# Designing a nanobody against a Planctomycetes transport-associated domain

The target, a transport-associated domain protein from Planctomycetales: MASSEAKDIPQQARTALSNSSIHALREVSVELTSEAIVLSGRVATFYHKQLAQEVVRTVLNDYPLVNSIHVEYADSH

The starting nanobody (both chains are numbered sequentially): QVQLQESGGGLVQAGGSLRLSCAASGRTSNILIMGWFRQAPGKEREFVATISSGDGITYYTDSVKGRFTISRDNAKNTVYLQMNSLKPDDTAVYYCAALYYSYDSSGEPVFHEYWGQGTQVTVSS

The two are predicted to dock like this:
Amino acid sequence: MASSEAKDIPQQARTALSNSSIHALREVSVELTSEAIVLSGRVATFYHKQLAQEVVRTVLNDYPLVNSIHVEYADSH
Amino acid sequence: QVQLQESGGGLVQAGGSLRLSCAASGRTSNILIMGWFRQAPGKEREFVATISSGDGITYYTDSVKGRFTISRDNAKNTVYLQMNSLKPDDTAVYYCAALYYSYDSSGEPVFHEYWGQGTQVTVSS
Repeated sequence: MASSEAKDIPQQARTALSNSSIHALREVSVELTSEAIVLSGRVATFYHKQLAQEVVRTVLNDYPLVNSIHVEYADSH
Repeated sequence: QVQLQESGGGLVQAGGSLRLSCAASGRTSNILIMGWFRQAPGKEREFVATISSGDGITYYTDSVKGRFTISRDNAKNTVYLQMNSLKPDDTAVYYCAALYYSYDSSGEPVFHEYWGQGTQVTVSS
């Protein structure tokens, strides 16, 4: 029961990110720790970092989330 | 659907201030993020500032920190960009953007970006 729900939580986040129409989000990685979902990876802007977070929060509601995504550029694309 | 209407652009001298407004209408309850981007001639569109609808957390690009403030009036479904200490390098068309979601036929959320038409800001020396 509990381990099945724990497996479903990170997969729900990965599905939301990979199925979005926003391509930058498909490179974001999701890990489950004992206390939170952790987002990681590299994106070009703070906008994309915030998008990934809000996409995941929409499917996980109030589940604890840590956003460790690294921003590479200051909107140079 | 969501519609975005920008206003408040114009010509201002360096050191001056402007306040941009972006009013959202339509299906506004599904908006997750609103924000501002800008595009100067010959350059790519760049991120300026965003605000989350849920927790109100804001982010700014480094070049505007301390000078620009994004804020939200939930009763009017409007976000603002207060721009102080303006510099000629701030000259651009400023676009309002919103991230919102809908559900597909399988019940899965699909995330969308909507953009306004833009408002010109020109900062003279």

Every structure and binding effect described here is a computational prediction, not a measurement.

1. Would Tyr59Val with Leu99Arg be expected to mature affinity? No, predicted affinity erodes, and the starting nanobody remains the working design. Tyr59 in CDR2 packs against the target's Gln50, and Leu99 in CDR3 against its Leu51, but the variant has no reliable pose. Shortening one side chain and putting a charge on a hydrophobic contact could each be costly.

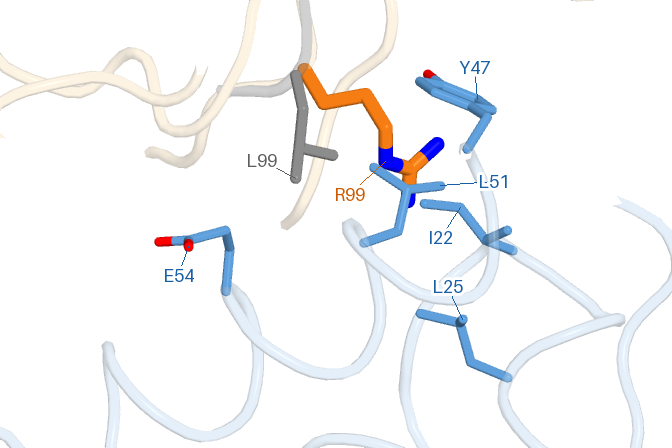
Leu99Arg overlaid on the earlier pose near target Tyr47 and Leu51, with the old side chain gray, the new one orange and the target's residues blue. In every panel, a dashed line is a polar contact in that particular model; the discussion ignores those that don't recur across predictions.

2. Does Asp55Asn compromise predicted binding? No, it roughly matches the working design and is not kept. Asp55 in CDR2 forms a salt bridge with the target's Arg57 but also sits near its negatively charged Glu54. Neutral asparagine makes no steady contact, so the lost attraction and relieved repulsion may cancel.

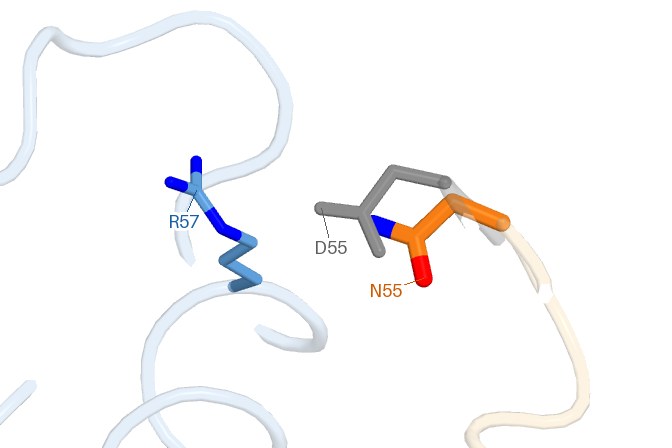
Asp55Asn with target Arg57.

3. Does Ile33Val with Glu108Gly raise, lower or preserve predicted binding? It raises it greatly, and both mutations are kept. In CDR1, Val33 retains isoleucine's packing on the target's Gln50, Leu51 and Glu54 and adds Tyr47, while the binder's Ser52 gains contact with Gln50. The smaller side chain may allow closer seating. CDR3 position 108 has no steady contact either way, though its share of the gain is unknown.

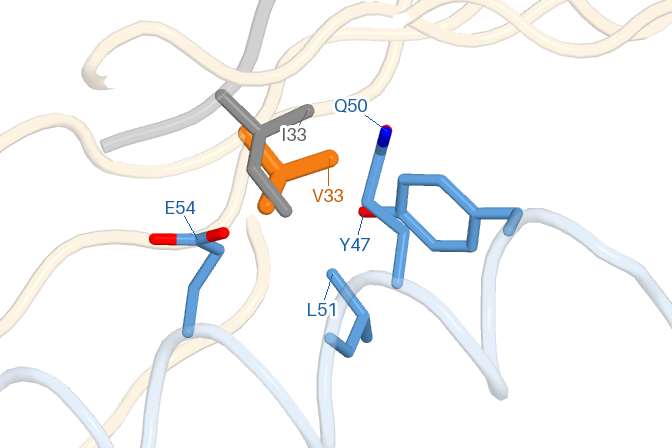
Ile33Val with target Tyr47, Gln50, Leu51 and Glu54.

4. Is the predicted effect of Asp55Tyr, Ile57Leu and Glu113Trp enhancing, neutral or detrimental? Strongly detrimental, so all are dropped. No convincing pose emerges. In the working design, Asp55 has its salt bridge, Ile57 in CDR2 has a backbone hydrogen bond with the target's Gln50, and Glu113 in CDR3 hydrogen-bonds to its Tyr47. The bulky aromatics may be hard to accommodate, but no mutation is isolated.

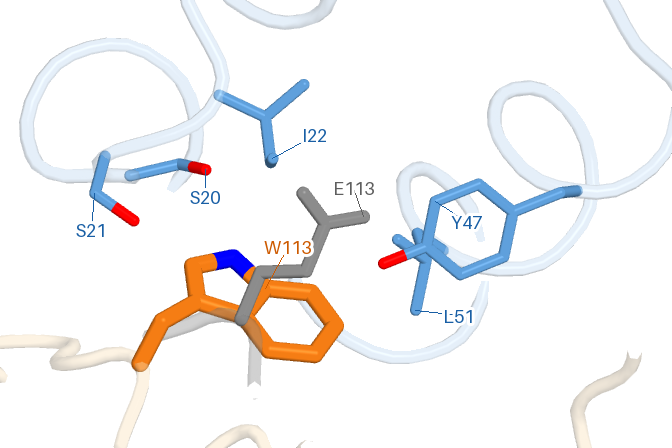
Glu113Trp with target Ser20, Ile22, Tyr47 and Leu51.

5. Would Val33Ile, Ala97Pro and Tyr101Trp count as maturing in the model? No, predicted affinity stays about flat, and the working design stands. The restored Ile33 has no steady contact, and the binder's Ser52 and Asp55 lose their polar links. In CDR3, however, Pro97 packs on the target's Tyr47, which alanine only grazes, and Trp101 keeps the contact with its Thr58. These losses and gains may offset each other.

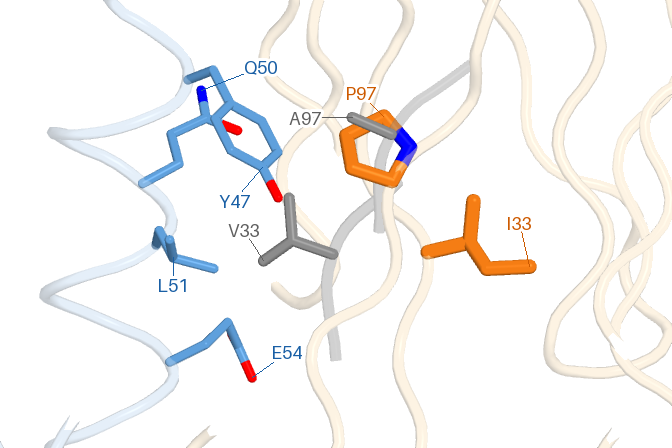
Val33Ile and Ala97Pro with target Tyr47, Gln50, Leu51 and Glu54.

6. Does Ser52Thr compromise modelled binding? No, it is an improvement and joins the working design. In CDR2, serine hydrogen-bonds with the target's Gln50 and Glu54, whereas threonine packs against both. The binder's Thr50 also gains packing on Gln50. The added methyl group probably fills space against this helix well enough to outweigh the lost hydrogen bonds.

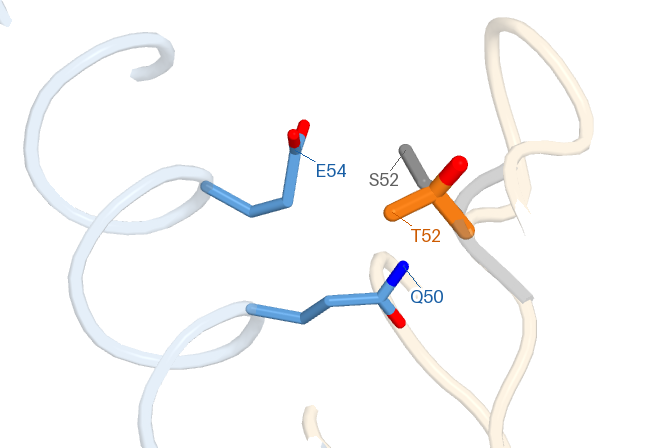
Ser52Thr with target Gln50 and Glu54.

7. Does Tyr59Arg raise, lower or preserve computed affinity? It lowers it sharply and is discarded. Tyrosine lies against the target's Phe46 and Gln50, while arginine holds only Phe46. The binder's Thr50 also loses its contacts with both. A flat ring seems to support this patch in a way that a flexible, charged chain cannot.

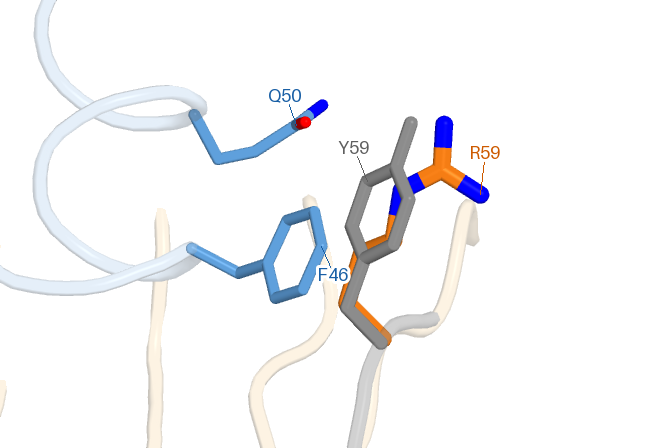
Tyr59Arg with target Phe46 and Gln50.

8. How does the model class Leu99Tyr with Tyr101Gln: enhancing, neutral or detrimental? Very detrimental, and neither is kept. Tyr99 extends beyond the target's Leu51 to Ile22, Leu25 and Val55 and hydrogen-bonds to Ser20, while Gln101 still touches target Thr58. Yet the binder's Phe111 loses its backbone hydrogen bonds with target Ser21. The new contacts may come at the cost of displacing CDR3.

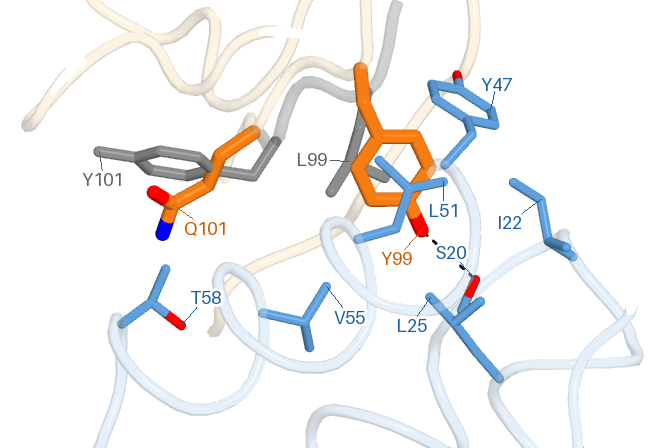
Leu99Tyr and Tyr101Gln with target Ser20, Ile22, Leu51 and Thr58.

9. Are Ile57Tyr and Phe111Tyr predicted to mature affinity? No, they erode it badly and are dropped. Tyr57 loses the backbone hydrogen bond with the target's Gln50. In CDR3, Phe111 packs on the target's Val55, Thr58 and Val59, but tyrosine shifts toward Ala16, Asn19 and Ser20, hydrogen-bonding to Thr58 and giving up Val59 and Ser21. Its hydroxyl may suit this largely nonpolar patch poorly, though either mutation could be responsible.

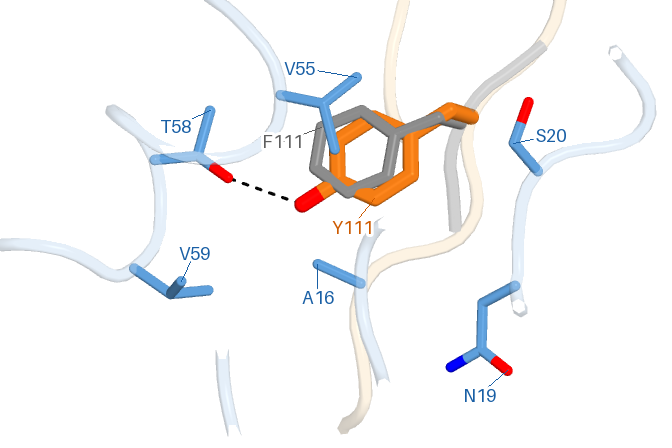
Phe111Tyr with target Ala16, Ser20, Val55, Thr58 and Val59.

10. Do Tyr59Asp, Ala97Trp and His112Phe compromise predicted binding? Yes, severely, so the working design is unchanged. The variant finds no dependable pose. Aspartate removes the ring lying on the target's Phe46 and Gln50, and tryptophan may crowd its Tyr47, where alanine now fits. His112 in CDR3 only brushes the target's Ser21 and Ile22, so its role is unclear.

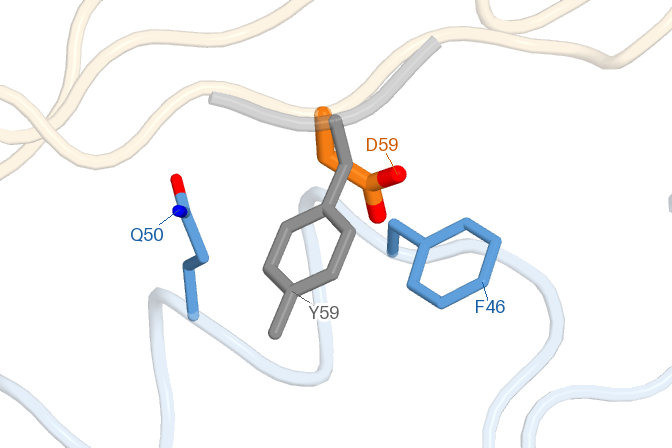
Tyr59Asp overlaid on the earlier pose, with target Phe46 and Gln50.

11. Does Gly35Leu raise, lower or preserve expected binding? It lowers it steeply and is rejected. Gly35 in CDR1 lies just within reach of the target's Tyr47, and with leucine there the model cannot place the nanobody confidently. The absence of a side chain probably leaves room that the target's ring needs.

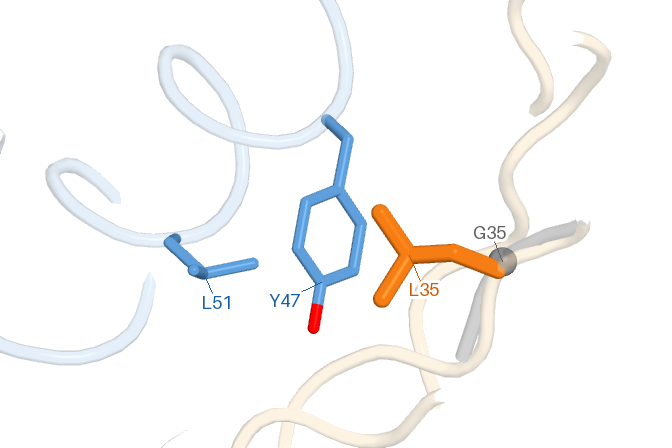
Gly35Leu overlaid on the earlier pose, with target Tyr47 and Leu51.

12. Are Tyr101Phe, Val110Thr and Phe111Arg computed to be enhancing, neutral or detrimental? Heavily detrimental, and none is carried forward. The pose becomes uncertain. Of these CDR3 residues, Tyr101 rests on the target's Thr58 and Val110 has no steady contact. Arg111 is the likeliest cause, since it brings a charge where phenylalanine covers the target's Val55 and Val59.

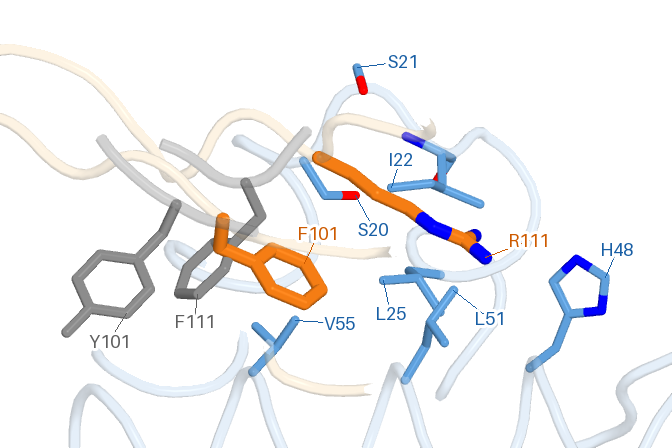
Phe111Arg and Tyr101Phe overlaid on the earlier pose, with target Ser21, Leu51 and Val55.

13. Would Tyr101Phe alone be expected to mature affinity? No, predicted affinity is about level, and tyrosine stays. Either ring packs on the target's Thr58, so the hydroxyl appears dispensable, although the binder's Phe111 loses a backbone hydrogen bond with target Ser21. This points to the other mutations as the trouble in the previous variant.

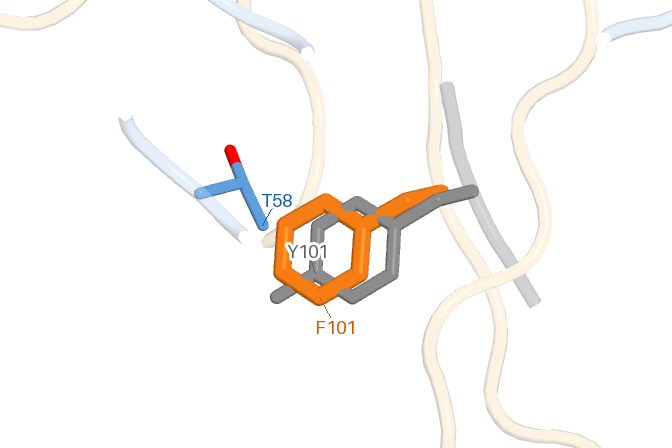
Tyr101Phe with target Thr58.

14. Do Ser53Trp, Tyr100Asp and Glu113Tyr compromise computed binding? No, they improve it, and all enter the working design. Glu113 touches the target's Ile22 and hydrogen-bonds to Tyr47, whereas Tyr113 packs on Ile22, Leu25 and Leu51 and hydrogen-bonds to Ser20. Backbone hydrogen bonds form with the target's Gln50 and Tyr47, while those with Ser21 disappear. Positions 53 (CDR2) and 100 (CDR3) have no steady contact before or after, so the ring on that hydrophobic patch is a plausible but unproven source of the gain.

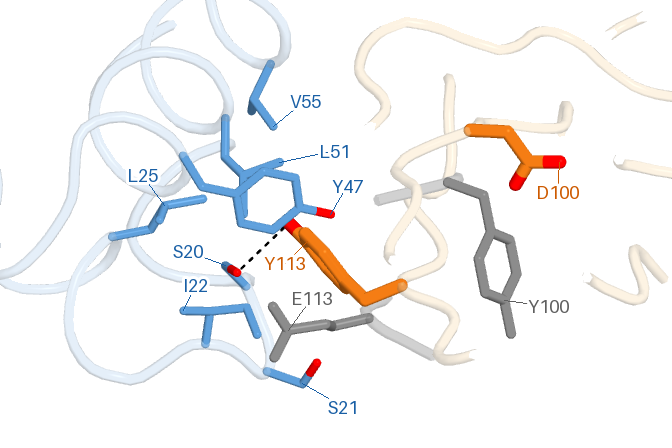
Glu113Tyr and Tyr100Asp with target Ser20, Ile22, Leu25 and Leu51.

15. Does Pro109Gln with Phe111Tyr raise, lower or preserve modelled affinity? It lowers it greatly, and both are dropped. No reliable pose remains. Pro109 rests on the target's Thr58 and may stiffen CDR3 beside Phe111, which covers target Val55, Thr58 and Val59. Tyrosine at 111 again accompanies a predicted loss, though it is never tested alone.

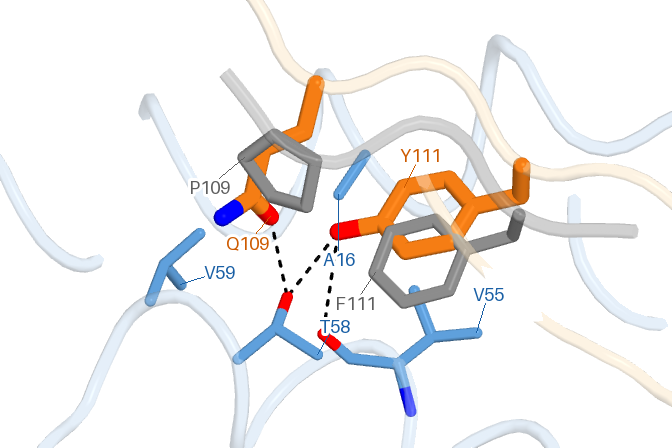
Phe111Tyr and Pro109Gln with target Val55, Thr58 and Val59.

16. Is Thr52Val with Trp53Ser predicted to be enhancing, neutral or detrimental? Strongly detrimental, so the working design holds. The model cannot settle on a pose. Thr52 packs on the target's Gln50 and Glu54 and shares a backbone hydrogen bond with Gln50. Valine has a similar shape but no hydroxyl, which may matter on this polar surface. Serine at 53 is tolerated in earlier designs, making valine the stronger suspect.

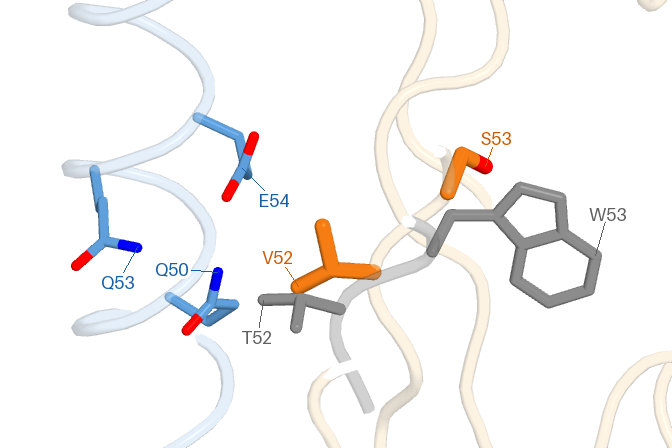
Thr52Val and Trp53Ser with target Gln50, Gln53 and Glu54.

17. Would Ile51Asn, Tyr59Glu and Tyr113Arg be expected to mature affinity? No, predicted affinity falls steeply, and none is kept. The variant lacks a trustworthy pose. Ile51 in CDR2 has a backbone hydrogen bond with the target's Gln50, and the tyrosines cover its Phe46 and its Ile22, Leu25 and Leu51 patch. Replacing both rings with charges probably removes important packing.

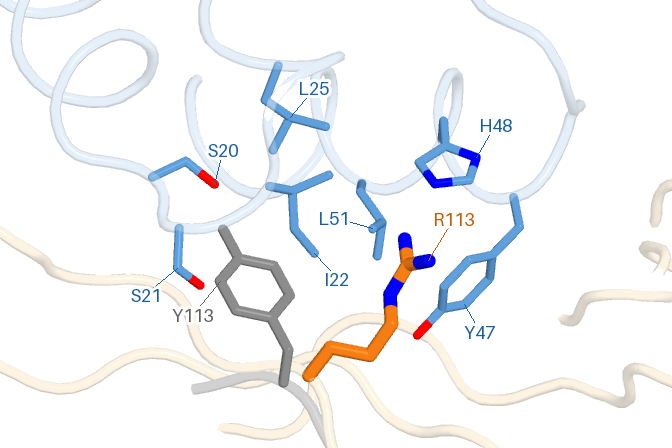
Tyr113Arg overlaid on the earlier pose, with target Ser20, Ile22, Leu25 and Leu51.

18. Do Leu32Phe, Asp55Tyr and Tyr113Phe compromise predicted binding? Yes, badly, and they are discarded. Again the pose is uncertain. Phe32 adds bulk where CDR1 meets the target's Glu54, Tyr55 cannot form the salt bridge with its Arg57, and Phe113 lacks the hydroxyl to reach its Ser20. Their effects cannot be separated.

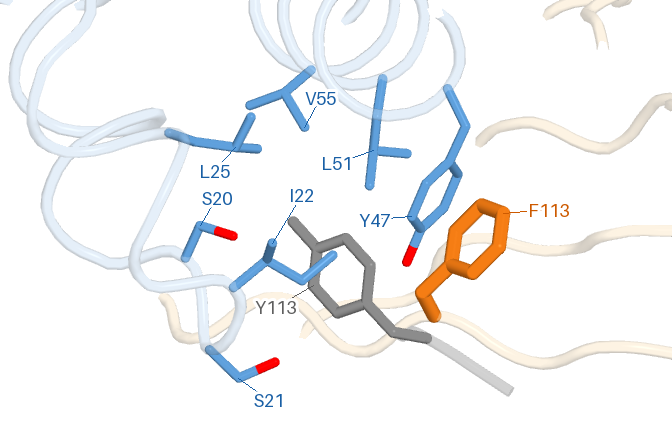
Tyr113Phe with target Ser20, Ile22, Leu25 and Leu51.

The best design overall is variant 14, which carries Ile33Val, Ser52Thr, Ser53Trp, Tyr100Asp, Glu108Gly and Glu113Tyr. It has a confidently modelled interface and is predicted to bind far better than the starting nanobody.

Its sequence: QVQLQESGGGLVQAGGSLRLSCAASGRTSNILVMGWFRQAPGKEREFVATITWGDGITYYTDSVKGRFTISRDNAKNTVYLQMNSLKPDDTAVYYCAALDYSYDSSGGPVFHYYWGQGTQVTVSS

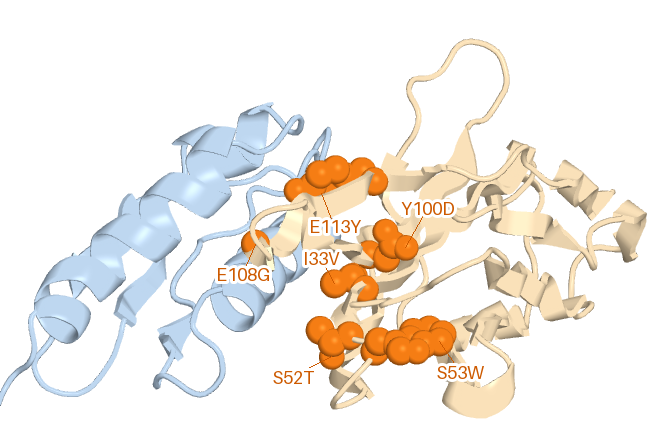
The final complex, with the target pale blue, the binder pale orange and the side chains that differ from the start as orange spheres.

What does this target want from a binder? Along its helix from Phe46 to Glu54, the predictions favor compact side chains: the binder's Val33, Thr50 and Thr52, with Gly35 leaving room for target Tyr47. The framework's Phe37 and Phe47 pack on that same tyrosine, and the binder's Tyr59 covers target Phe46 and Gln50.

In CDR3, they favor Leu99 on target Leu51, a ring at 101 on target Thr58, Phe111 over target Val55 and Val59, and Tyr113 on target Ile22, Leu25 and Leu51, with its hydroxyl at Ser20. The salt bridge from the binder's Asp55 appears optional.

The predictions argue against bulk at binder position 35 and against trading Tyr59 for a charge. Less certainly, because these mutations come in combinations, they disfavor charges at 99, 111 and 113, tyrosine at 55, 99 or 111, and loss of the hydroxyl at 52.